The target is a bacterial AMP-binding enzyme, or possibly a single domain of one. The site centres on a loop carrying two histidines, a glutamate and a tryptophan, along with the neighbouring strands.

Target sequence: MIIRGGENIYPREIEDLLFTHDSVADVSVVGLPHHEWGEIVAAFVQARPGATLTPDDLISHCAGRIASYKIPQVWEFVAKFPQTASGKIQKFALRDHYLSRAGQRLQPDDTDRREA

The starting binder is an antibody Fv: VH: DVQLQESGPSLVKPSQTLSLTCSVTGDSVTSLAWSWIRKFPGNRLEYMGYVKDDGSTYYNPSLKSRISITRDTSKNQYYLDLNSVTTEDTATYYCANLAKGYWGQGTLVTVSA VL: DIVLTQSPATLSVTPGNSVSLSCRASQSVQSFLHWYQQKSHESPRLLIKFASQLHSGIPSRFSGSGSGTDFTLSINSVETEDFGMYFCQQSFREPDTFGGGTKLEIK

The two are predicted to dock like this:
């Protein structure tokens, strides 16, 4: 369960809807931490091979079929999901990977921080 | 209905500490992040900082070590302390919960000798 | 800090006409861009959250679009109560920042 701004959002409801899109091969919906909203809704999407898929395509797919506040704010397209040996998607790994990229400053002077 | 009400002095002398209270009714100050925002003359808005659900704080680096935000969950209030004020701290101060769209009415604080 | 640049600074409109207000971010804020209205002597009022999501109780003549760095607030058929200041705010990277505002005034 994701709690965005005090509103309960269930990832499976969104995942099931997104799975009905012809170009979606796989999807995982997770909560990402946000300083004001508590959590925000993120969808990690694997497109079908050869398909062209944009966030706008998926937002349009959700519109009118789910309450607008449940529509994900973050859309990431992945080639491959982190999975357990049984094939279960590791939602924690998706959150960790995204947060590491979003929070890191990538600059030529990263060596300065290493030396300090 | 949720209401936020700022209270505190309208006039503070330079070098003193500006102290404001936000009283919250209809929701808990432990629900998400509770912020202080100020509007300067000329309509510029500045995000000052927050206290969030787990009690942790964030302060805008522009305020350096002058700012402190605290809360009292038993009174359902949170507070702003801004040290060593100058006339440039003259502004309308708002308490807010941005995610829920809650804002206080704002209180004008003038810093003047 | 992420700078939000709003344009135009002032927009004059005859009631009944439609307008668009621009907010541009100095770096991507993804969809973490929100729009507020502030009338004289009032508190800011949240209109649009996450670029395009209408906040509860806001009239449907308000809409938002954009992502990344370029965002638009649209008001279809402006009404007299719509005059005032409009601000964008980003919540992607701390500290949150606000745009300088667009004043919407009667033509």

All structures and binding outcomes here are computed, and none is measured. Numbering runs sequentially along each chain rather than following an antibody scheme. Binder residues are marked VH or VL, and unmarked ones belong to the target.

## Mutant 1: VH T57I

VH Thr57, in CDR-H2, has no consistent contact with the target. With T57I, the binder ends up binding better in the prediction, so this becomes the working design. The isoleucine rests against Ala116 at the target's C-terminus, a small hydrophobic contact that may or may not account for the gain.

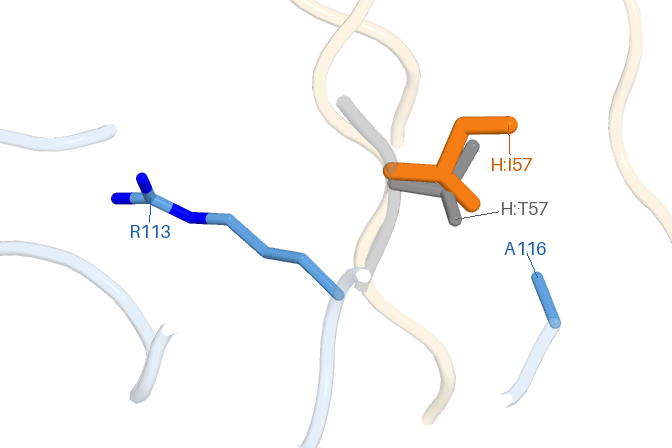
VH T57I near Arg113 and Ala116, with the old binder overlaid on the new pose, the old side chain gray, the new one orange and target residues blue. These views use one predicted model apiece and draw its polar contacts as dashes; the text counts only contacts that most of the models share.

## Mutant 2: VL S31L, S91D, F92L and E94L

In CDR-L1, VL Ser31 hydrogen-bonds to the Gln73 backbone. In CDR-L3, VL Ser91 bonds through its backbone to His34, VL Phe92 grazes Arg105 and Leu106, and VL Glu94 lies against His35. Provided all four mutations are present, the binder's hold is predicted to tighten greatly, and they are carried forward.

VL Asp91 keeps the backbone bond, sits against His34 and Glu36, and adds a hydrogen bond to Trp37. VL Leu31 meets Gln73, VL Leu92 meets Leu106, and VL Leu94 touches His35 and Gln107. Framework VH Tyr47 also gains a hydrogen bond to Glu36. A fuller grip on the central loop probably helps, but no single mutation can take the credit.

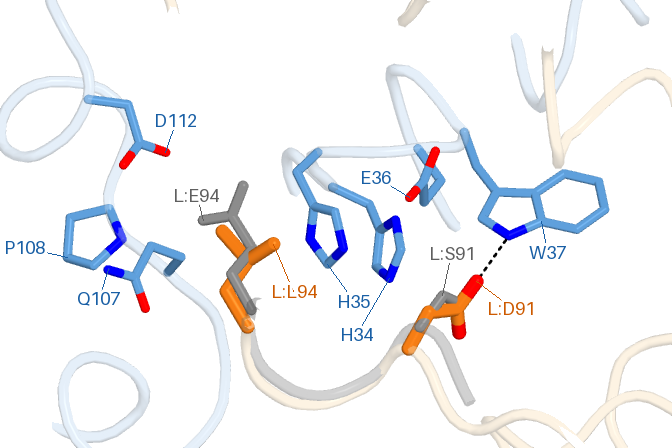
VL S91D and E94L with His34, His35, Glu36, Trp37 and Gln107.

## Mutant 3: VH I57H

In the working design, VH Ile57 now only brushes Arg113. Predicted affinity following I57H turns out about unchanged, and isoleucine stays. Histidine finds no regular partner, so direct contact here seems dispensable, leaving the earlier gain over threonine poorly explained.

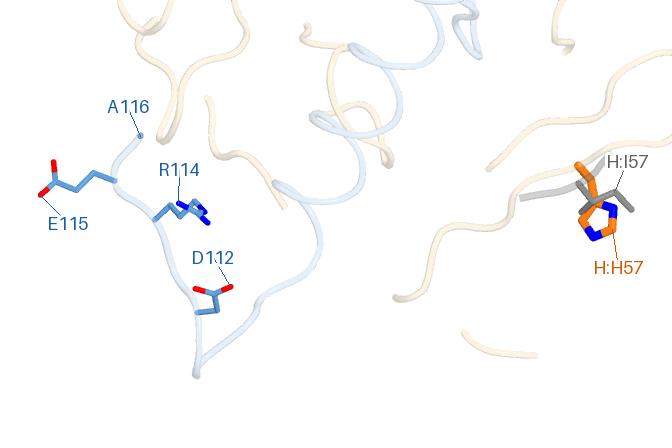
VH I57H with Asp112, Arg114, Glu115 and Ala116.

## Mutant 4: VH L32S

VH Leu32, in CDR-H1, lies against Gly5. If L32S is made, the binder is expected to bind worse, so leucine is retained. Serine makes no lasting contact. Glycine leaves its backbone open for a side chain to cover, and serine is probably too short to do so.

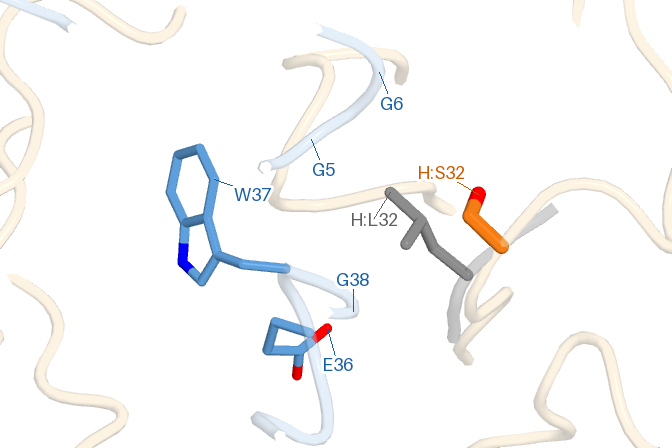
VH L32S with Gly5, Gly6 and Trp37.

## Mutant 5: VH Y50F, V51I and L98R, with VL F32Y

In CDR-H2, VH Tyr50 touches His35, while VH Val51 has no regular partner. VH Leu98, in CDR-H3, meets Glu36, and VL Phe32, in CDR-L1, covers His34, Ile40 and Val74. In this variant, predicted recognition of the target is far poorer, and the set is dropped. No reliable pose emerges, so contacts cannot tell us which mutation is responsible.

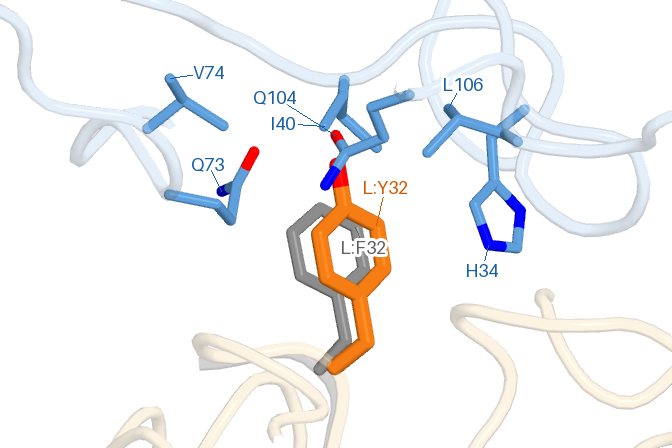
VL F32Y with His34, Ile40, Gln73 and Val74.

## Mutant 6: VL D96S

VL Asp96, in CDR-L3, hydrogen-bonds to His35 but also presses against Glu36, another negative charge. With D96S, the modelled binder ends up binding far worse, so aspartate stays.

Serine holds neither residue, and VL Asp91 loses its contact with Glu36. New contacts elsewhere, including a salt bridge from VL Lys49 to Glu7, do not compensate. The His35 bond is apparently worth more than relief from charge repulsion.

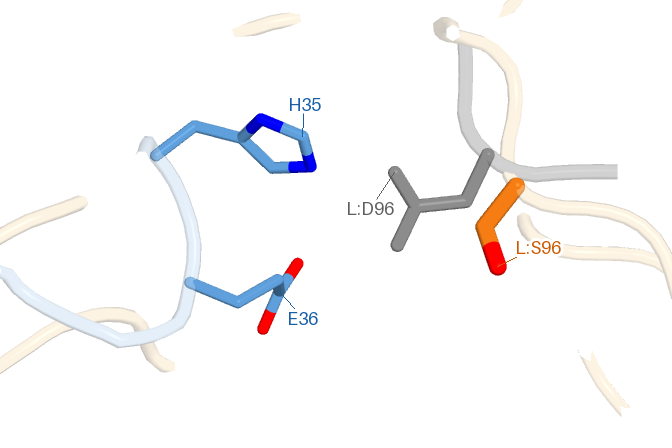
VL D96S with His35 and Glu36.

## Mutant 7: VH A99M

VH Ala99, in CDR-H3, sits against Trp37. Once A99M is present, the binder's hold is predicted to loosen sharply, and alanine is kept. There is no trustworthy pose to inspect, but a plausible guess is that the space beside the indole ring fits a methyl group and cannot take methionine.

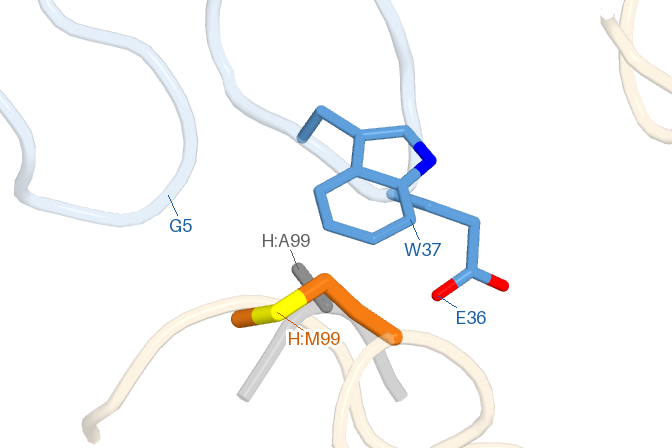
VH A99M with Gly5, Glu36 and Trp37.

## Mutant 8: VH L32D

This mutation puts a charge in place of VH Leu32, which covers Gly5. Computed affinity following L32D turns out far lower, and the working design stands.

Aspartate makes no stable contact. VH Tyr47 stops packing against Glu36 and VL Gln53 loses its hydrogen bond to Arg4, although VH Arg71 gains a salt bridge to Glu115. As with serine, the nonpolar cover is gone, and the cost of desolvating a carboxylate may explain the larger loss.

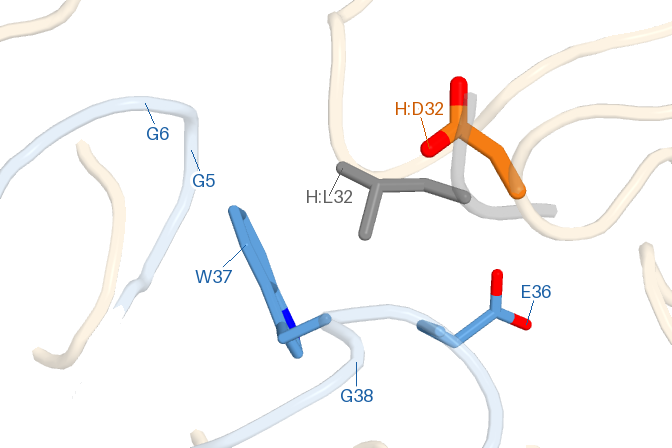
VH L32D with Gly5, Glu36 and Trp37.

## Mutant 9: VL F32L

VL Phe32 lies on the largely hydrophobic patch of His34, Ile40 and Val74. If F32L is made, the binder is predicted to bind better, and this becomes the working design.

Leucine keeps His34 and Ile40 and trades Val74 for Gln73. VL Gln30 now touches Val74 and hydrogen-bonds to the Trp75 backbone, and VL Leu31 reaches Ile59, though VL Gln53 loses a bond to the Ser68 backbone. The smaller side chain probably lets CDR-L1 settle closer to the target's strand.

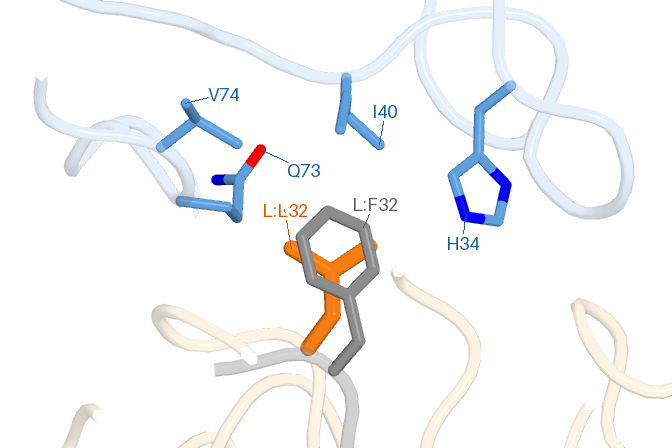
VL F32L with His34, Ile40, Gln73 and Val74.

## Mutant 10: VL D96S alongside VL Leu32

In the updated working design, VL Asp96 still bonds to His35 close to Glu36. In this D96S variant, modelled recognition is poorer, and the mutation is again dropped. Serine has no consistent partner and the pose shifts, with VH Ala33 and VH Ser35 engaging Glu36 while VH Tyr47 and VL Asp91 stop packing against it. A loss in both backgrounds suggests that the His35 bond matters.

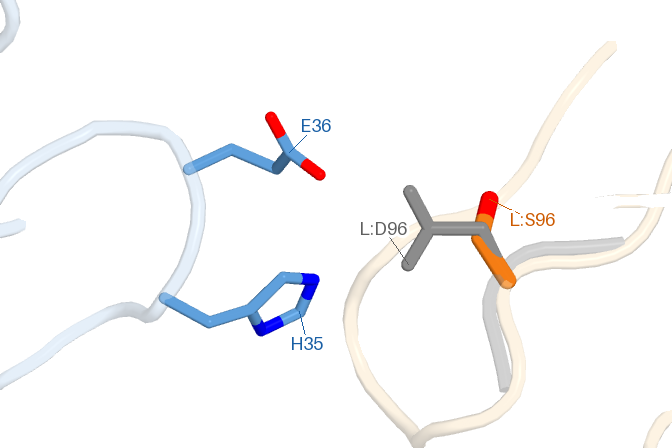
VL D96S with His35 and Glu36.

## Mutant 11: VH Y58L and L98Q, with VL L92V and R93K

VH Tyr58, in CDR-H2, touches Gln107, and VH Leu98 touches Glu36. In CDR-L3, VL Leu92 makes only glancing contacts, while VL Arg93 bonds to the Ala102 backbone and rests on Gly103. With these four mutations, the binder ends up binding far worse in the prediction, and none is kept.

VH Leu58 moves to His35 and VH Gln98 still meets Glu36, but VL Val92 and VL Lys93 merely skim Leu106 and Asp109, respectively. VH Tyr47 and VL Asp91 lose their packing against Glu36, and VL Leu32 loses His34. A looser fit around the central loop is the likely cause, though the blame cannot be divided.

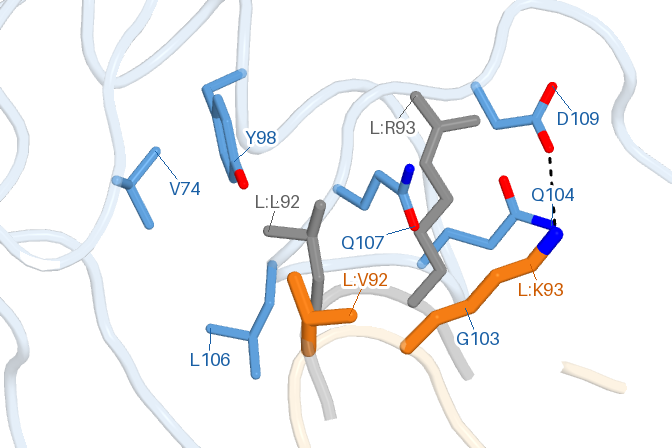
VL R93K and L92V with Gly103, Gln104, Leu106 and Asp109.

## Mutant 12: VH Y58W

Here VH Tyr58, which leans on Gln107, changes alone. With W in its place, the binder's grip is expected to hold about steady, and tyrosine stays. Tryptophan makes no persistent contact, suggesting that this touch on Gln107 contributes little.

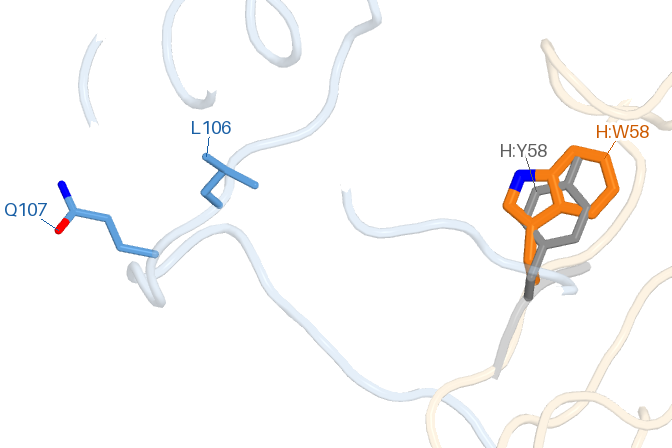
VH Y58W with Leu106 and Gln107.

## Mutant 13: VL D96Y

An aromatic ring replaces VL Asp96, the partner of His35 and neighbour of Glu36. Predicted affinity following D96Y turns out far lower, so aspartate remains.

Tyrosine lies against Glu36 without bonding to His35. VH Tyr50 picks up a bond to that histidine, but VL Leu32 loses His34, and VH Tyr47 and VL Asp91 no longer pack against Glu36. Both small and large replacements fare badly, which points to aspartate's particular geometry or charge.

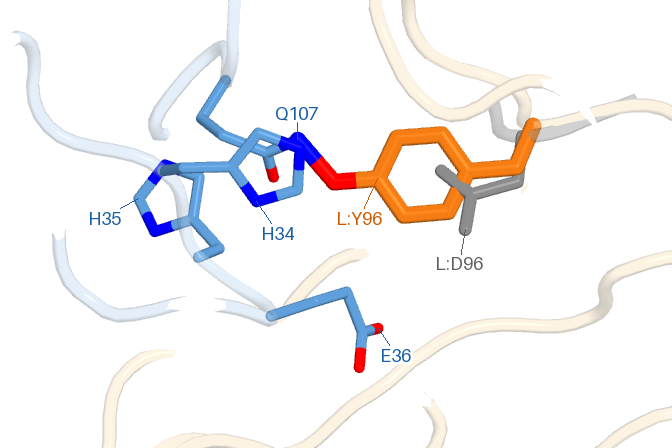
VL D96Y with His34, His35, Glu36 and Gln107.

## Mutant 14: VH Y59N

VH Tyr59, in CDR-H2, has no lasting contact with the target. If Y59N is made, the binder is predicted to bind about equally well, and the working design is unchanged. Asparagine reaches Thr111, but this peripheral contact seems to add little.

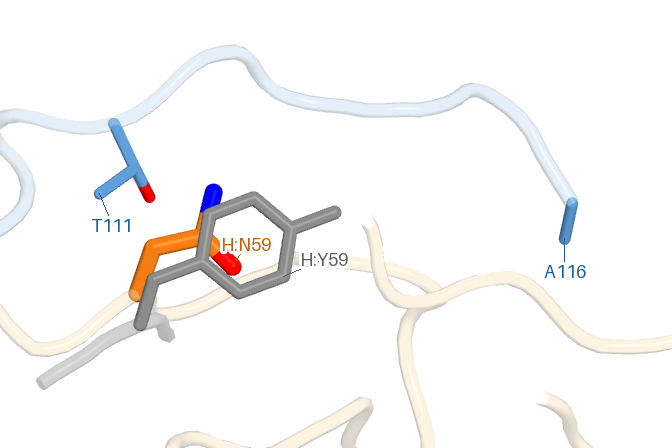
VH Y59N with Thr111 and Ala116.

## Mutant 15: VL R93L

VL Arg93 bonds to the Ala102 backbone and touches Gly103. In the R93L variant, computed recognition is intact but no better, so arginine stays. Leucine lies against Arg105 and Leu106 instead, perhaps replacing the hydrogen bond with packing of similar value.

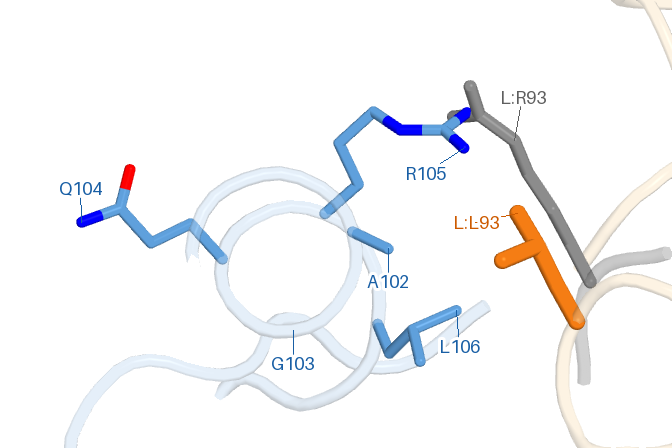
VL R93L with the stretch from Ala102 to Leu106.

## Mutant 16: VL L94I

VL Leu94 touches His35 and Leu106. As for L94I, the modelled binder ends up binding about as well as before, and leucine is retained. Isoleucine keeps His35 and exchanges the Leu106 contact for a backbone-to-backbone hydrogen bond with Arg105. Either isomer appears to cover the histidine adequately.

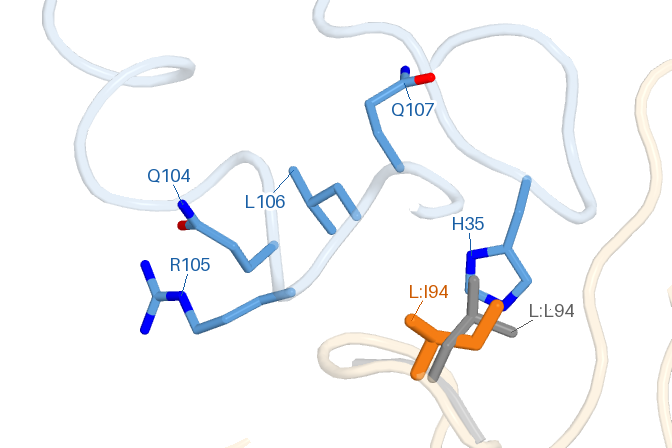
VL L94I with His35, Arg105 and Leu106.

## The resulting design and what the target favors

The best design is mutant 9, which carries VH T57I and VL S31L, F32L, S91D, F92L and E94L. It is predicted to bind far better than the starting Fv, with a confidently modelled interface.

Its sequence: VH: DVQLQESGPSLVKPSQTLSLTCSVTGDSVTSLAWSWIRKFPGNRLEYMGYVKDDGSIYYNPSLKSRISITRDTSKNQYYLDLNSVTTEDTATYYCANLAKGYWGQGTLVTVSA VL: DIVLTQSPATLSVTPGNSVSLSCRASQSVQLLLHWYQQKSHESPRLLIKFASQLHSGIPSRFSGSGSGTDFTLSINSVETEDFGMYFCQQDLRLPDTFGGGTKLEIK

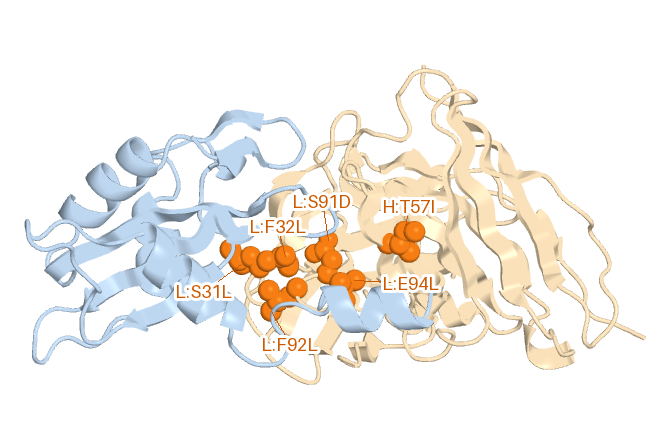
The whole final complex, with the target pale blue, the binder pale orange and side chains that differ from the start as orange spheres.

The predictions favor a binder that surrounds the loop from His34 to Trp37. The clearest polar preference is VL Asp96 bonding to His35, despite the nearby Glu36. VL Asp91 bonds to His34 and Trp37, and VH Tyr47 to Glu36, although neither is tested alone. Around these bonds, nonpolar side chains of suitable size do best: alanine at VH 99 beside Trp37, leucine at VH 32 over Gly5, and leucine rather than phenylalanine at VL 32 against His34 and Ile40. Either leucine or isoleucine serves at VL 94.

VH 57 to 59 and VL 93, which face the target's C-terminal stretch, each tolerate a quite different side chain. The changes to avoid, going by the predictions, are short polar or acidic residues at VH 32, bulk at VH 99, and giving up the His35 bond at VL 96 to remove an apparent charge clash.